Client: The target is a TauD/TfdA-like domain-containing protein from leotiomyceta, and the chain shown may be only one domain of it: MSSLLTQIRTHGFCFIDAMPATPEATESLLKSIGPIRETHYGGFYDFTSDLSLKDTAYTSEALEPHTDNTYFTEPAGLQALHMLSHTEGTGGESSLVDGFNAATQLYVEDRDAYIVLAEMGVYAHASGNEGISIQPSHAFPTLNHDPEGGYLTQVRWNNADRAGIAADLKDVERWYDAAAKFDAILNDPKNVYWFRLQPGCMVIFDNWRVLHGRASFTGKRRMCGGYIPRDDFISKYRSVALEKEDVAFSTVTG
The starting binder, a nanobody numbered straight along its chain, is: QVQLVESGGGLAKPGGSLRLSCVATGTNFSIRVGGWYRQAPGKDRELVAEIFAAGMIFYADSVKGRFTISRDDAKNAVYLQMSDLKSEDTAVYYCNIYVRERRGGYWRLLDYWGQGTRVTVSS

Backbone model:
């Protein structure tokens, strides 16, 4: 537990190898960290996408680098993904991008673009096919900082869920110009870590720091996973990774 | 309209200190980012230091450990405390401020520049 959470806090993600390729083993591991978050997709999920159709035009489209849950006031702190099987097809490689490193590159390359993404709010909306409509309490900037320490704490980036820019029309173009520069950094091959999920190997990542994506795929692909709320993740980390006296001190000072 | 008033420049000896001030005046605004740039004769303008409302601070390598940027939101002011001054610190120093400003029922993110204040470091 301490090693797992320390790896995630340090690097943004961790792999867990040699586990049973079952939804039960995956769910049990997640529950050992904290309560699995219930969303409009349910809690712990286990689903199969069947794209083994005869018409090759029916493929699952690639997912660009993004963070999940931008339509919530609190996006999930951790996301876990475990591919239980992939048959009758190919593709589906996963990608990770360190969003904090990408933001540092943006600041170096274009200070104004960083400021725009840190200061202009972005609305988000979940477009549910089942009549679900979810919006956060207010607009949030793409790059969020700790108000006391000033360090970057959260990246919110999801092109599919963006509803609008909380800015005057004169500033909307500036936001899109800044966003295009950040997008280019996120998609730079030097910044993208590609890997293939395997049965018995699970990935867990910090959804406030790490952007994730996926290559297109065909065939039958069974995935399970879930979300852990941010505060449950951080509180568990503090309890298992710090000395007892350090935990008491961090609770009082924050 | 936001207006900037810079002060605190002048002549200093090597090893000396100066404190630059940049005060923003106007209505319905808040400072989001405050920064100081400098331009020496024959050189490009360079970022010296900046401070965000959320507390993020940047310093150019040439001034780390010698200069301190700070802000006072009650006074709408940004300060640059310059210590251990060197001859290469001689430049015109410009305040640059990003503000969130209310315009006709909506907010704008606007930046403003000061007119510059001269700092000369010589023996």
């Amino acid at each position: 537990m301490s090693s797992l959470l320390t790896q995630i806090r340090t690097h943004g993600f961790c792999f867990i190898d040699a586990m049973p390729a079952t939804p039960e083993a995956t769910e049990s591991l997640l529950k050992s960290i904290g309560p699995i978050r219930e969303t409009h997709y349910g809690g712990f999920y286990d689903f199969t996408s069947d794209l083994s159709l005869k018409d090759t035009a029916y493929t699952s489209e690639a997912l660009e680098p993004h963070t999940d849950n931008t339509y919530f006031t609190e996006p999930a702190g951790l996301q876990a993904l475990h591919m239980l099987s992939h048959t009758e097809g190919t593709g589906g490689e996963s990608s990770l991008v360190d969003g904090f490193n990408a933001a540092t590159q943006l600041y170096v390359e274009d200070r104004d673009a960083y400021i725009v993404l840190a200061e202009m709010g972005v609305y988000a909306h979940a477009s549910g096919n089942e009549g679900i409509s979810i919006q956060p309490s207010h607009a949030f900037p793409t790059l969020n900082h700790d108000p006391e320490g000033g360090y970057l704490t959260q990246v919110r980036w999801n092109n599919a869920d963006r509803a609008g820019i909380a800015a005057d029309l004169k500033d909307v173009e500036r936001w899109y110009d800044a966003a295009a520069k950040f997008d280019a950094i996120l998609n730079d091959p030097k910044n993208v870590y590609w890997f293939r999920l395997q049965p018995g190997c699970m990935v867990i990542f910090d959804n406030w720091r790490v952007l994730h994506g996926r290559a297109s795929f065909t065939g039958k692909r069974r995935m399970c996973g879930g979300y852990i709320p941010r505060d449950d993740f951080i509180s568990k980390y503090r309890s298992v990774a710090l000395e007892k006296e350090d935990v008491a001190f961090s609770t009082v000072t924050g | 309209q936001v207006q900037l008033v810079e002060s605190g420049g002048g002549l200093a000896k090597p090893g000396g200190s100066l404190r630059l001030s940049c005060v923003a005046t106007g209505t319905n605004f808040s400072i989001r980012v405050g920064g100081w740039y400098r331009q020496a004769p024959g050189k490009d303008r360079e970022l010296v230091a900046e401070i965000f409302a959320a507390g993020m601070i940047f310093y150019a390598d040439s001034v780390k450990g010698r200069f301190t940027i700070s802000r006072d939101d009650a006074k709408n002011a940004v300060y640059l405390q310059m210590s251990d001054l060197k001859s290469e610190d001689t430049a015109v120093y410009y305040c640059n401020i990003y503000v969130r400003e209310r315009r006709g029922g909506y907010w704008r993110l606007l930046d403003y520049w000061g007119q510059g204040t001269r700092v000369t470091v010589s023996s």
Structures and binding effects here are all computed, the effects by scoring modelled interfaces, and none has been measured. The first change is R32Q, in CDR1. What does R32 do, and how does the design fare?

Consultant: In the template, R32 lies against the target's helical E119 and forms a salt bridge with it. The design comes out behind in the prediction. Q32 still rests on E119, but it is neutral, so the salt bridge is gone, which probably accounts for the loss. The template keeps R32.

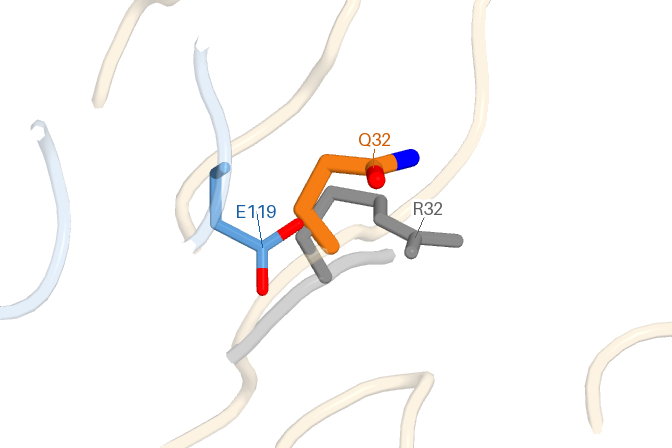
Close-up of R32Q beside the target's E119, with the old side chain in gray, the new one in orange and the target in blue. These views use one predicted model apiece and draw its polar contacts as dashes; the text follows the consensus of the predictions, so the two can differ.

Client: Next come two changes in CDR3, Y106E and L109G. What do the old residues touch?

Consultant: Y106 sits against D168, in a target loop. L109 nestles among the target's V116, E119 and M120, while its backbone hydrogen-bonds to D171 and R174. With both changes, the design falls far behind in the prediction, and the model can't place either new residue reliably. Glycine has no side chain to fill leucine's place, which may be part of the trouble, but the pair can't be untangled. The template stands.

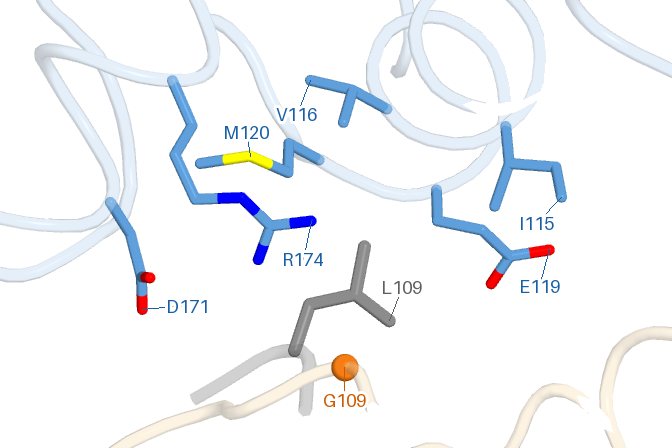
Close-up of L109G with the target's I115, V116, E119, M120, D171 and R174.

Client: Now M56F, in CDR2. Does an aromatic ring suit that spot?

Consultant: M56 touches the target's Y107 and Y114, both helical, and G150 in a loop. The swap makes next to no difference to predicted binding. F56 keeps Y107 and G150, loses Y114 and adds a backbone hydrogen bond with G150. Both side chains are large and hydrophobic, which may be why they score alike. M56 stays in the template.

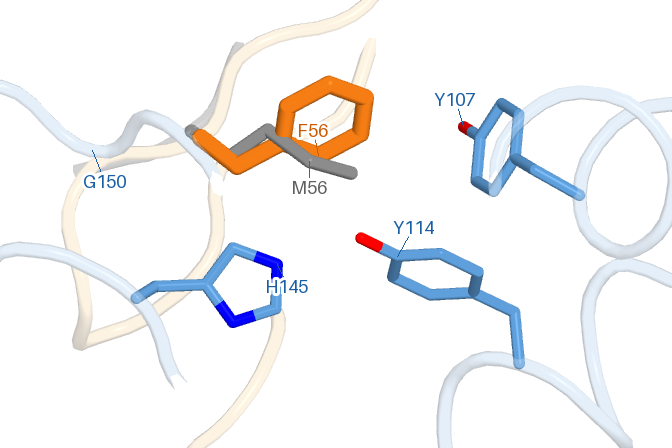
Close-up of M56F with the target's Y107, Y114, H145 and G150.

Client: V33D puts an acid in CDR1. What is V33 resting on?

Consultant: On the target's I115, a greasy helical residue. The change is predicted to impair binding severely, and D33 has no dependable position in the model. A charged side chain is a poor partner for isoleucine, which likely explains much of the result. V33 remains.

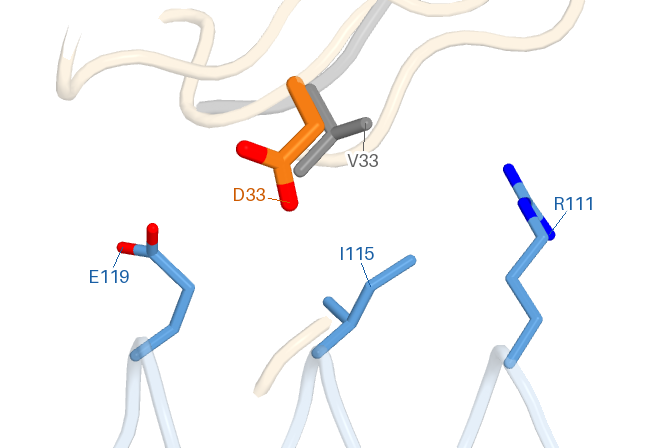
Close-up of V33D, laid onto the earlier design's pose, with the target's R111, I115 and E119.

Client: The next design pairs F52L in CDR2 with L109N in CDR3. What is at stake?

Consultant: F52 lies across the target's Y107, Y114 and I115, and L109 has the contacts described before. This design, too, lands far behind in the prediction, with neither new residue placed confidently. Asparagine is polar where leucine met hydrophobic V116 and M120, a plausible part of the cause, though the two changes can't be separated. Neither is kept.

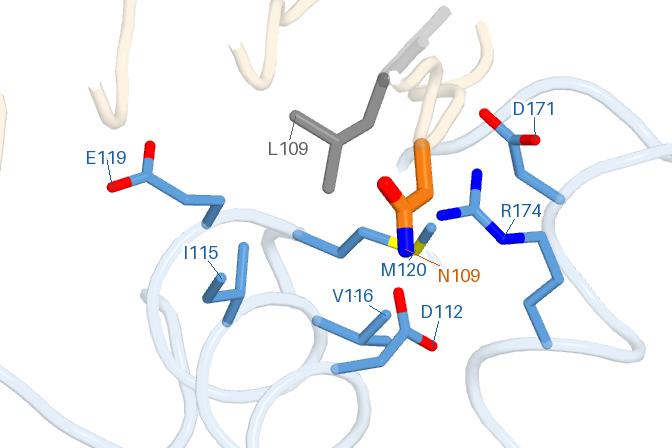
Close-up of L109N, laid onto the earlier design's pose, with the target's D112, I115, V116, E119, M120, D171 and R174.

Client: Y106W and L109D come together next. Does a bigger ring at 106, with an acid at 109, change the picture?

Consultant: The old contacts are those of Y106 with D168 and of L109 with V116, E119 and M120. Predicted binding drops sharply, and the model is unsure where either new side chain goes. D109 would bring negative charge close to the target's E119, which may repel it. W106 can't be judged from this pairing, and the template is unchanged.

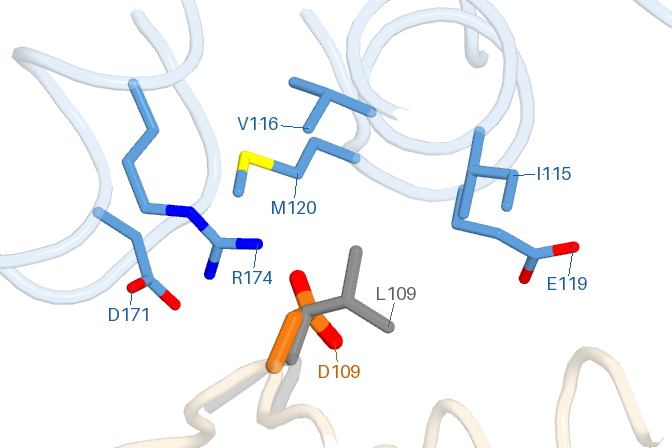
Close-up of L109D, laid onto the earlier design's pose, with the target's I115, V116, E119, M120, D171 and R174.

Client: What about R32K with F52Q?

Consultant: R32 has its salt bridge to the target's E119, and F52 its hydrophobic contacts with Y107, Y114 and I115. Together the changes are predicted to impair binding badly. K32 still touches E119, but no salt bridge is modelled. Q52 only grazes Y107 and Y114 and loses I115, perhaps because a polar chain replaces a broad ring. The split between the two is unknown, and both are dropped.

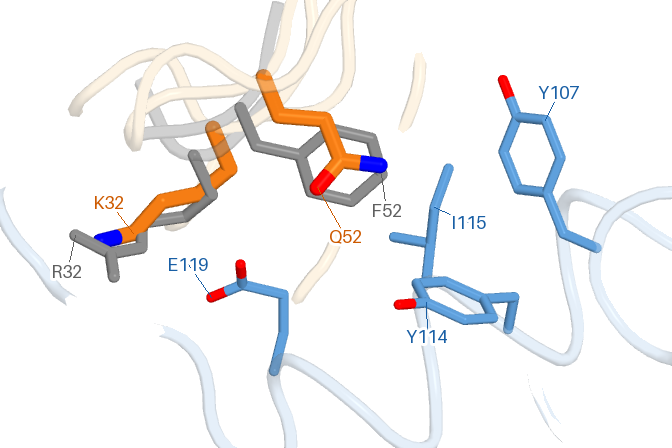
Close-up of F52Q and R32K with the target's Y107, Y114, I115 and E119.

Client: Y98R and L109I both fall in CDR3. What does Y98 contribute?

Consultant: Y98 hydrogen-bonds to the target's D112 and leans on I115, while L109 fills its usual place. The design ends up far behind in the prediction, with no reliable placement for R98 or I109. Trading a ring for a charge beside I115 may hurt, but I109 came along, so the blame can't be assigned. The template holds.

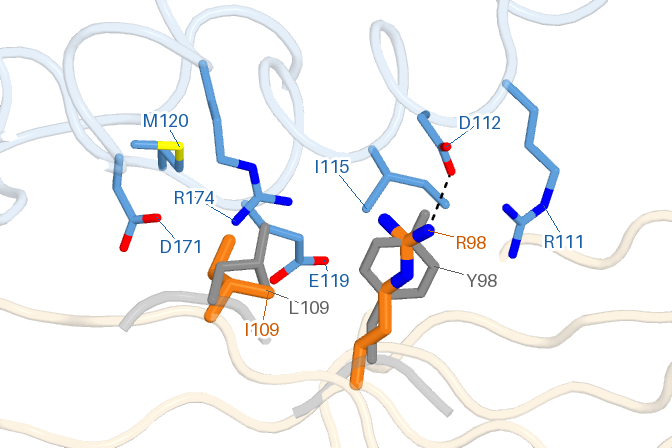
Close-up of L109I and Y98R with the target's R111, D112, I115, E119, M120, D171 and R174.

Client: Then F52W with A54V, both in CDR2. What does A54 do?

Consultant: A54 makes a backbone-to-backbone hydrogen bond with the target's G150, and F52 covers Y107, Y114 and I115. This design comes out ahead in the prediction. W52 keeps Y114 and I115 and reaches A118, giving up Y107. V54 holds the G150 bond and adds side-chain contact with P147 and G150. More hydrophobic surface is a likely reason, though the two changes share the credit. Both enter the template.

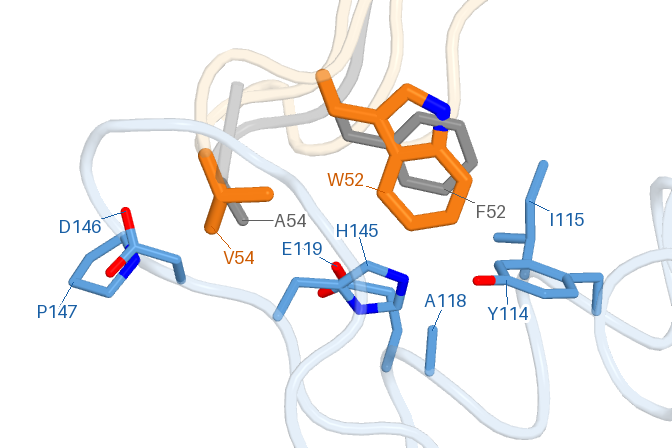
Close-up of A54V and F52W with the target's Y114, I115, A118, E119, H145, D146 and P147.

Client: On that new template, F58L trades a ring for a smaller side chain in CDR2. What is F58 touching?

Consultant: Only the target's Y107. The change is predicted to improve binding, and L58 goes into the template. It still sits against Y107, and L109 regains a backbone hydrogen bond to D171. Those contacts don't really explain the gain.

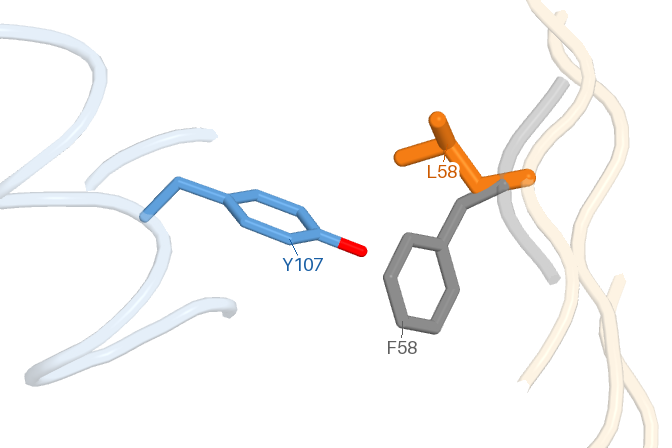
Close-up of F58L with the target's Y107.

Client: E50D in CDR2 now comes with Y98W in CDR3. What does E50 hold?

Consultant: E50 pairs with the target's R111 in a salt bridge and hydrogen-bonds to Y107; Y98 has its bond to D112 and its contact with I115. The design moves ahead in the prediction. D50 keeps both polar links. W98 loses the hydrogen bond but spreads over D112, I115 and V116, and W52 now hydrogen-bonds to Y107. The larger aromatic surface of W98 may help, but neither change was tested alone. The template takes both.

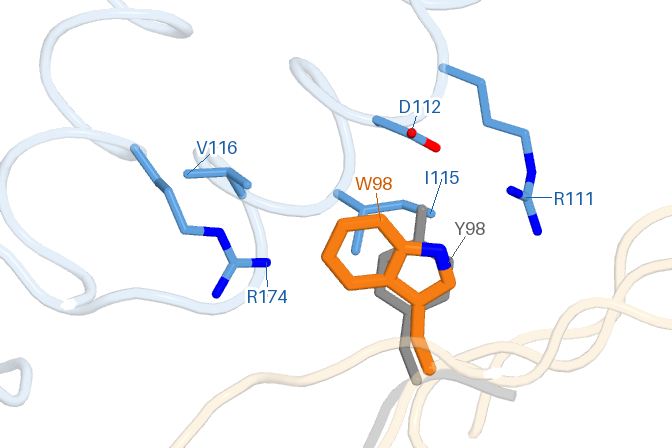
Close-up of Y98W with the target's R111, D112, I115, V116 and R174.

Client: L109F leaves position 109 hydrophobic. What is L109 touching in this template?

Consultant: The target's E119 and M120, plus backbone hydrogen bonds to D171 and R174. The phenylalanine design comes out far behind in the prediction. F109 keeps all of those and even adds I115, but Y106 loses D168. The bulkier ring may disturb its surroundings; the contacts alone don't settle it. L109 stays.

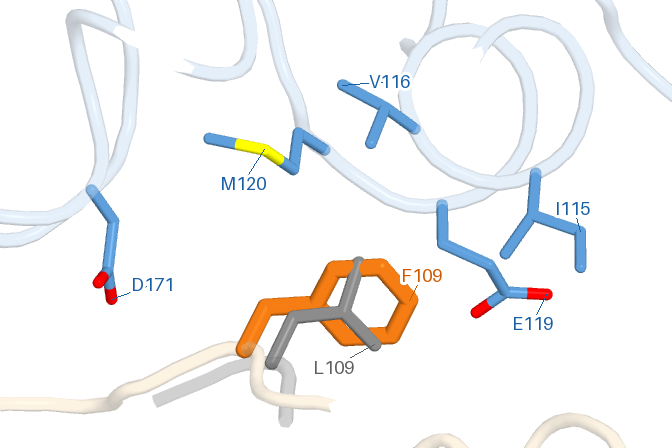
Close-up of L109F with the target's I115, V116, E119, M120 and D171.

Client: N96S is a small change in CDR3. What does N96 do?

Consultant: It hydrogen-bonds to the target's R111. Small or not, the change is predicted to impair binding heavily. S96 has no lasting contact with the target, and W52 loses its hydrogen bond to Y107. Serine's shorter side chain probably can't replace asparagine's link. N96 is retained.

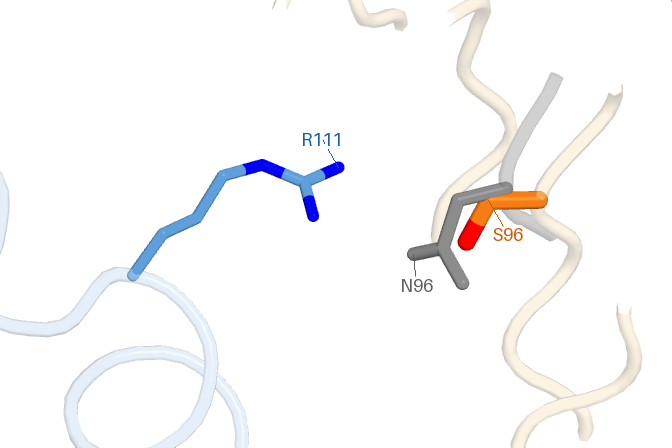
Close-up of N96S with the target's R111.

Client: W52Y swaps one aromatic for another. What would W52 give up?

Consultant: W52 touches the target's Y107, Y114, I115 and A118, and hydrogen-bonds to Y107. With tyrosine the design drops far behind in the prediction. Y52 keeps only I115, while M56 shifts onto Y107 and Y114. Tyrosine's smaller surface is the likely weakness, so W52 remains.

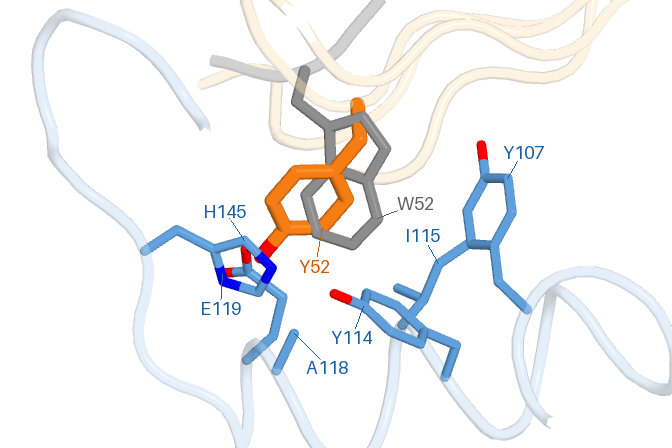
Close-up of W52Y with the target's Y107, Y114, I115, A118, E119 and H145.

Client: And V54T together with N96Y?

Consultant: V54 lies on the target's P147 and G150 and shares a backbone hydrogen bond with G150; N96 bonds to R111. The pair comes out far behind in the prediction. T54 keeps the backbone bond but turns to H145, and Y96 bonds to D112 instead of R111. Losing the R111 link may matter, since N96S lost it too, but T54's share is unknown. Neither is adopted.

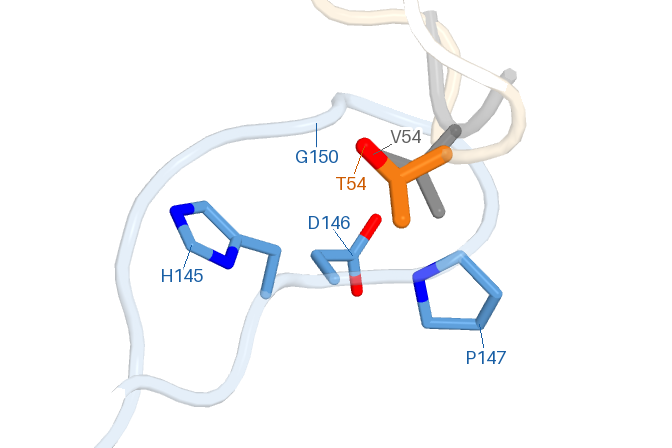
Close-up of V54T with the target's H145, D146, P147 and G150.

Client: Which design stands as the best?

Consultant: The template carrying E50D, F52W, A54V, F58L and Y98W, predicted to bind far better than the starting design: QVQLVESGGGLAKPGGSLRLSCVATGTNFSIRVGGWYRQAPGKDRELVADIWAVGMILYADSVKGRFTISRDDAKNAVYLQMSDLKSEDTAVYYCNIWVRERRGGYWRLLDYWGQGTRVTVSS

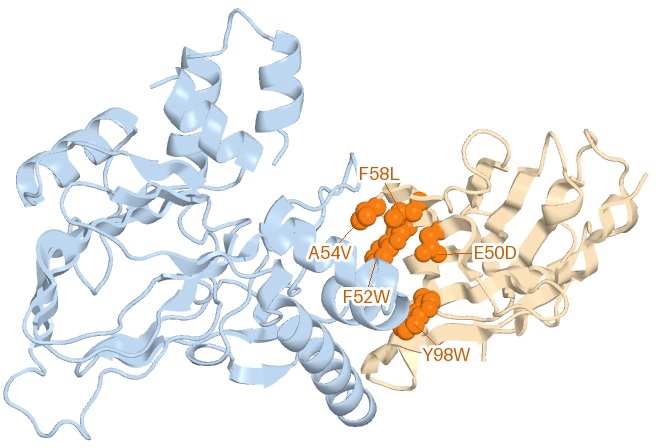
The whole final complex, target in pale blue and binder in pale orange, with the side chains that differ from the start as orange spheres.

Client: So what does this target want from a binder?

Consultant: The predictions favor a broad hydrophobic patch framed by a few exact polar links.

For the patch, position 52 wants tryptophan over the target's Y107, Y114, I115 and A118; tyrosine is far weaker in the prediction, and leucine and glutamine did poorly in pairs. Position 33 should stay hydrophobic against I115, without an acid. Position 109 wants leucine: phenylalanine fails alone, while glycine, asparagine, aspartate and isoleucine all fail in company. Leucine is favored at 58, valine looks good at 54, and 56 accepts methionine or phenylalanine. Tryptophan at 98 is promising, though it arrived with D50.

For the links, keep an acid at 50 for R111, asparagine at 96 for the same arginine, and arginine at 32 for E119. R108, never varied, forms a salt bridge with D171 and is worth keeping. Y106 was changed only alongside L109, so its own weight remains open.

Avoid putting acids or small polar side chains where the target is greasy, and don't assume that a similar residue will do: serine for N96 and tyrosine for W52 both cost dearly in the predictions.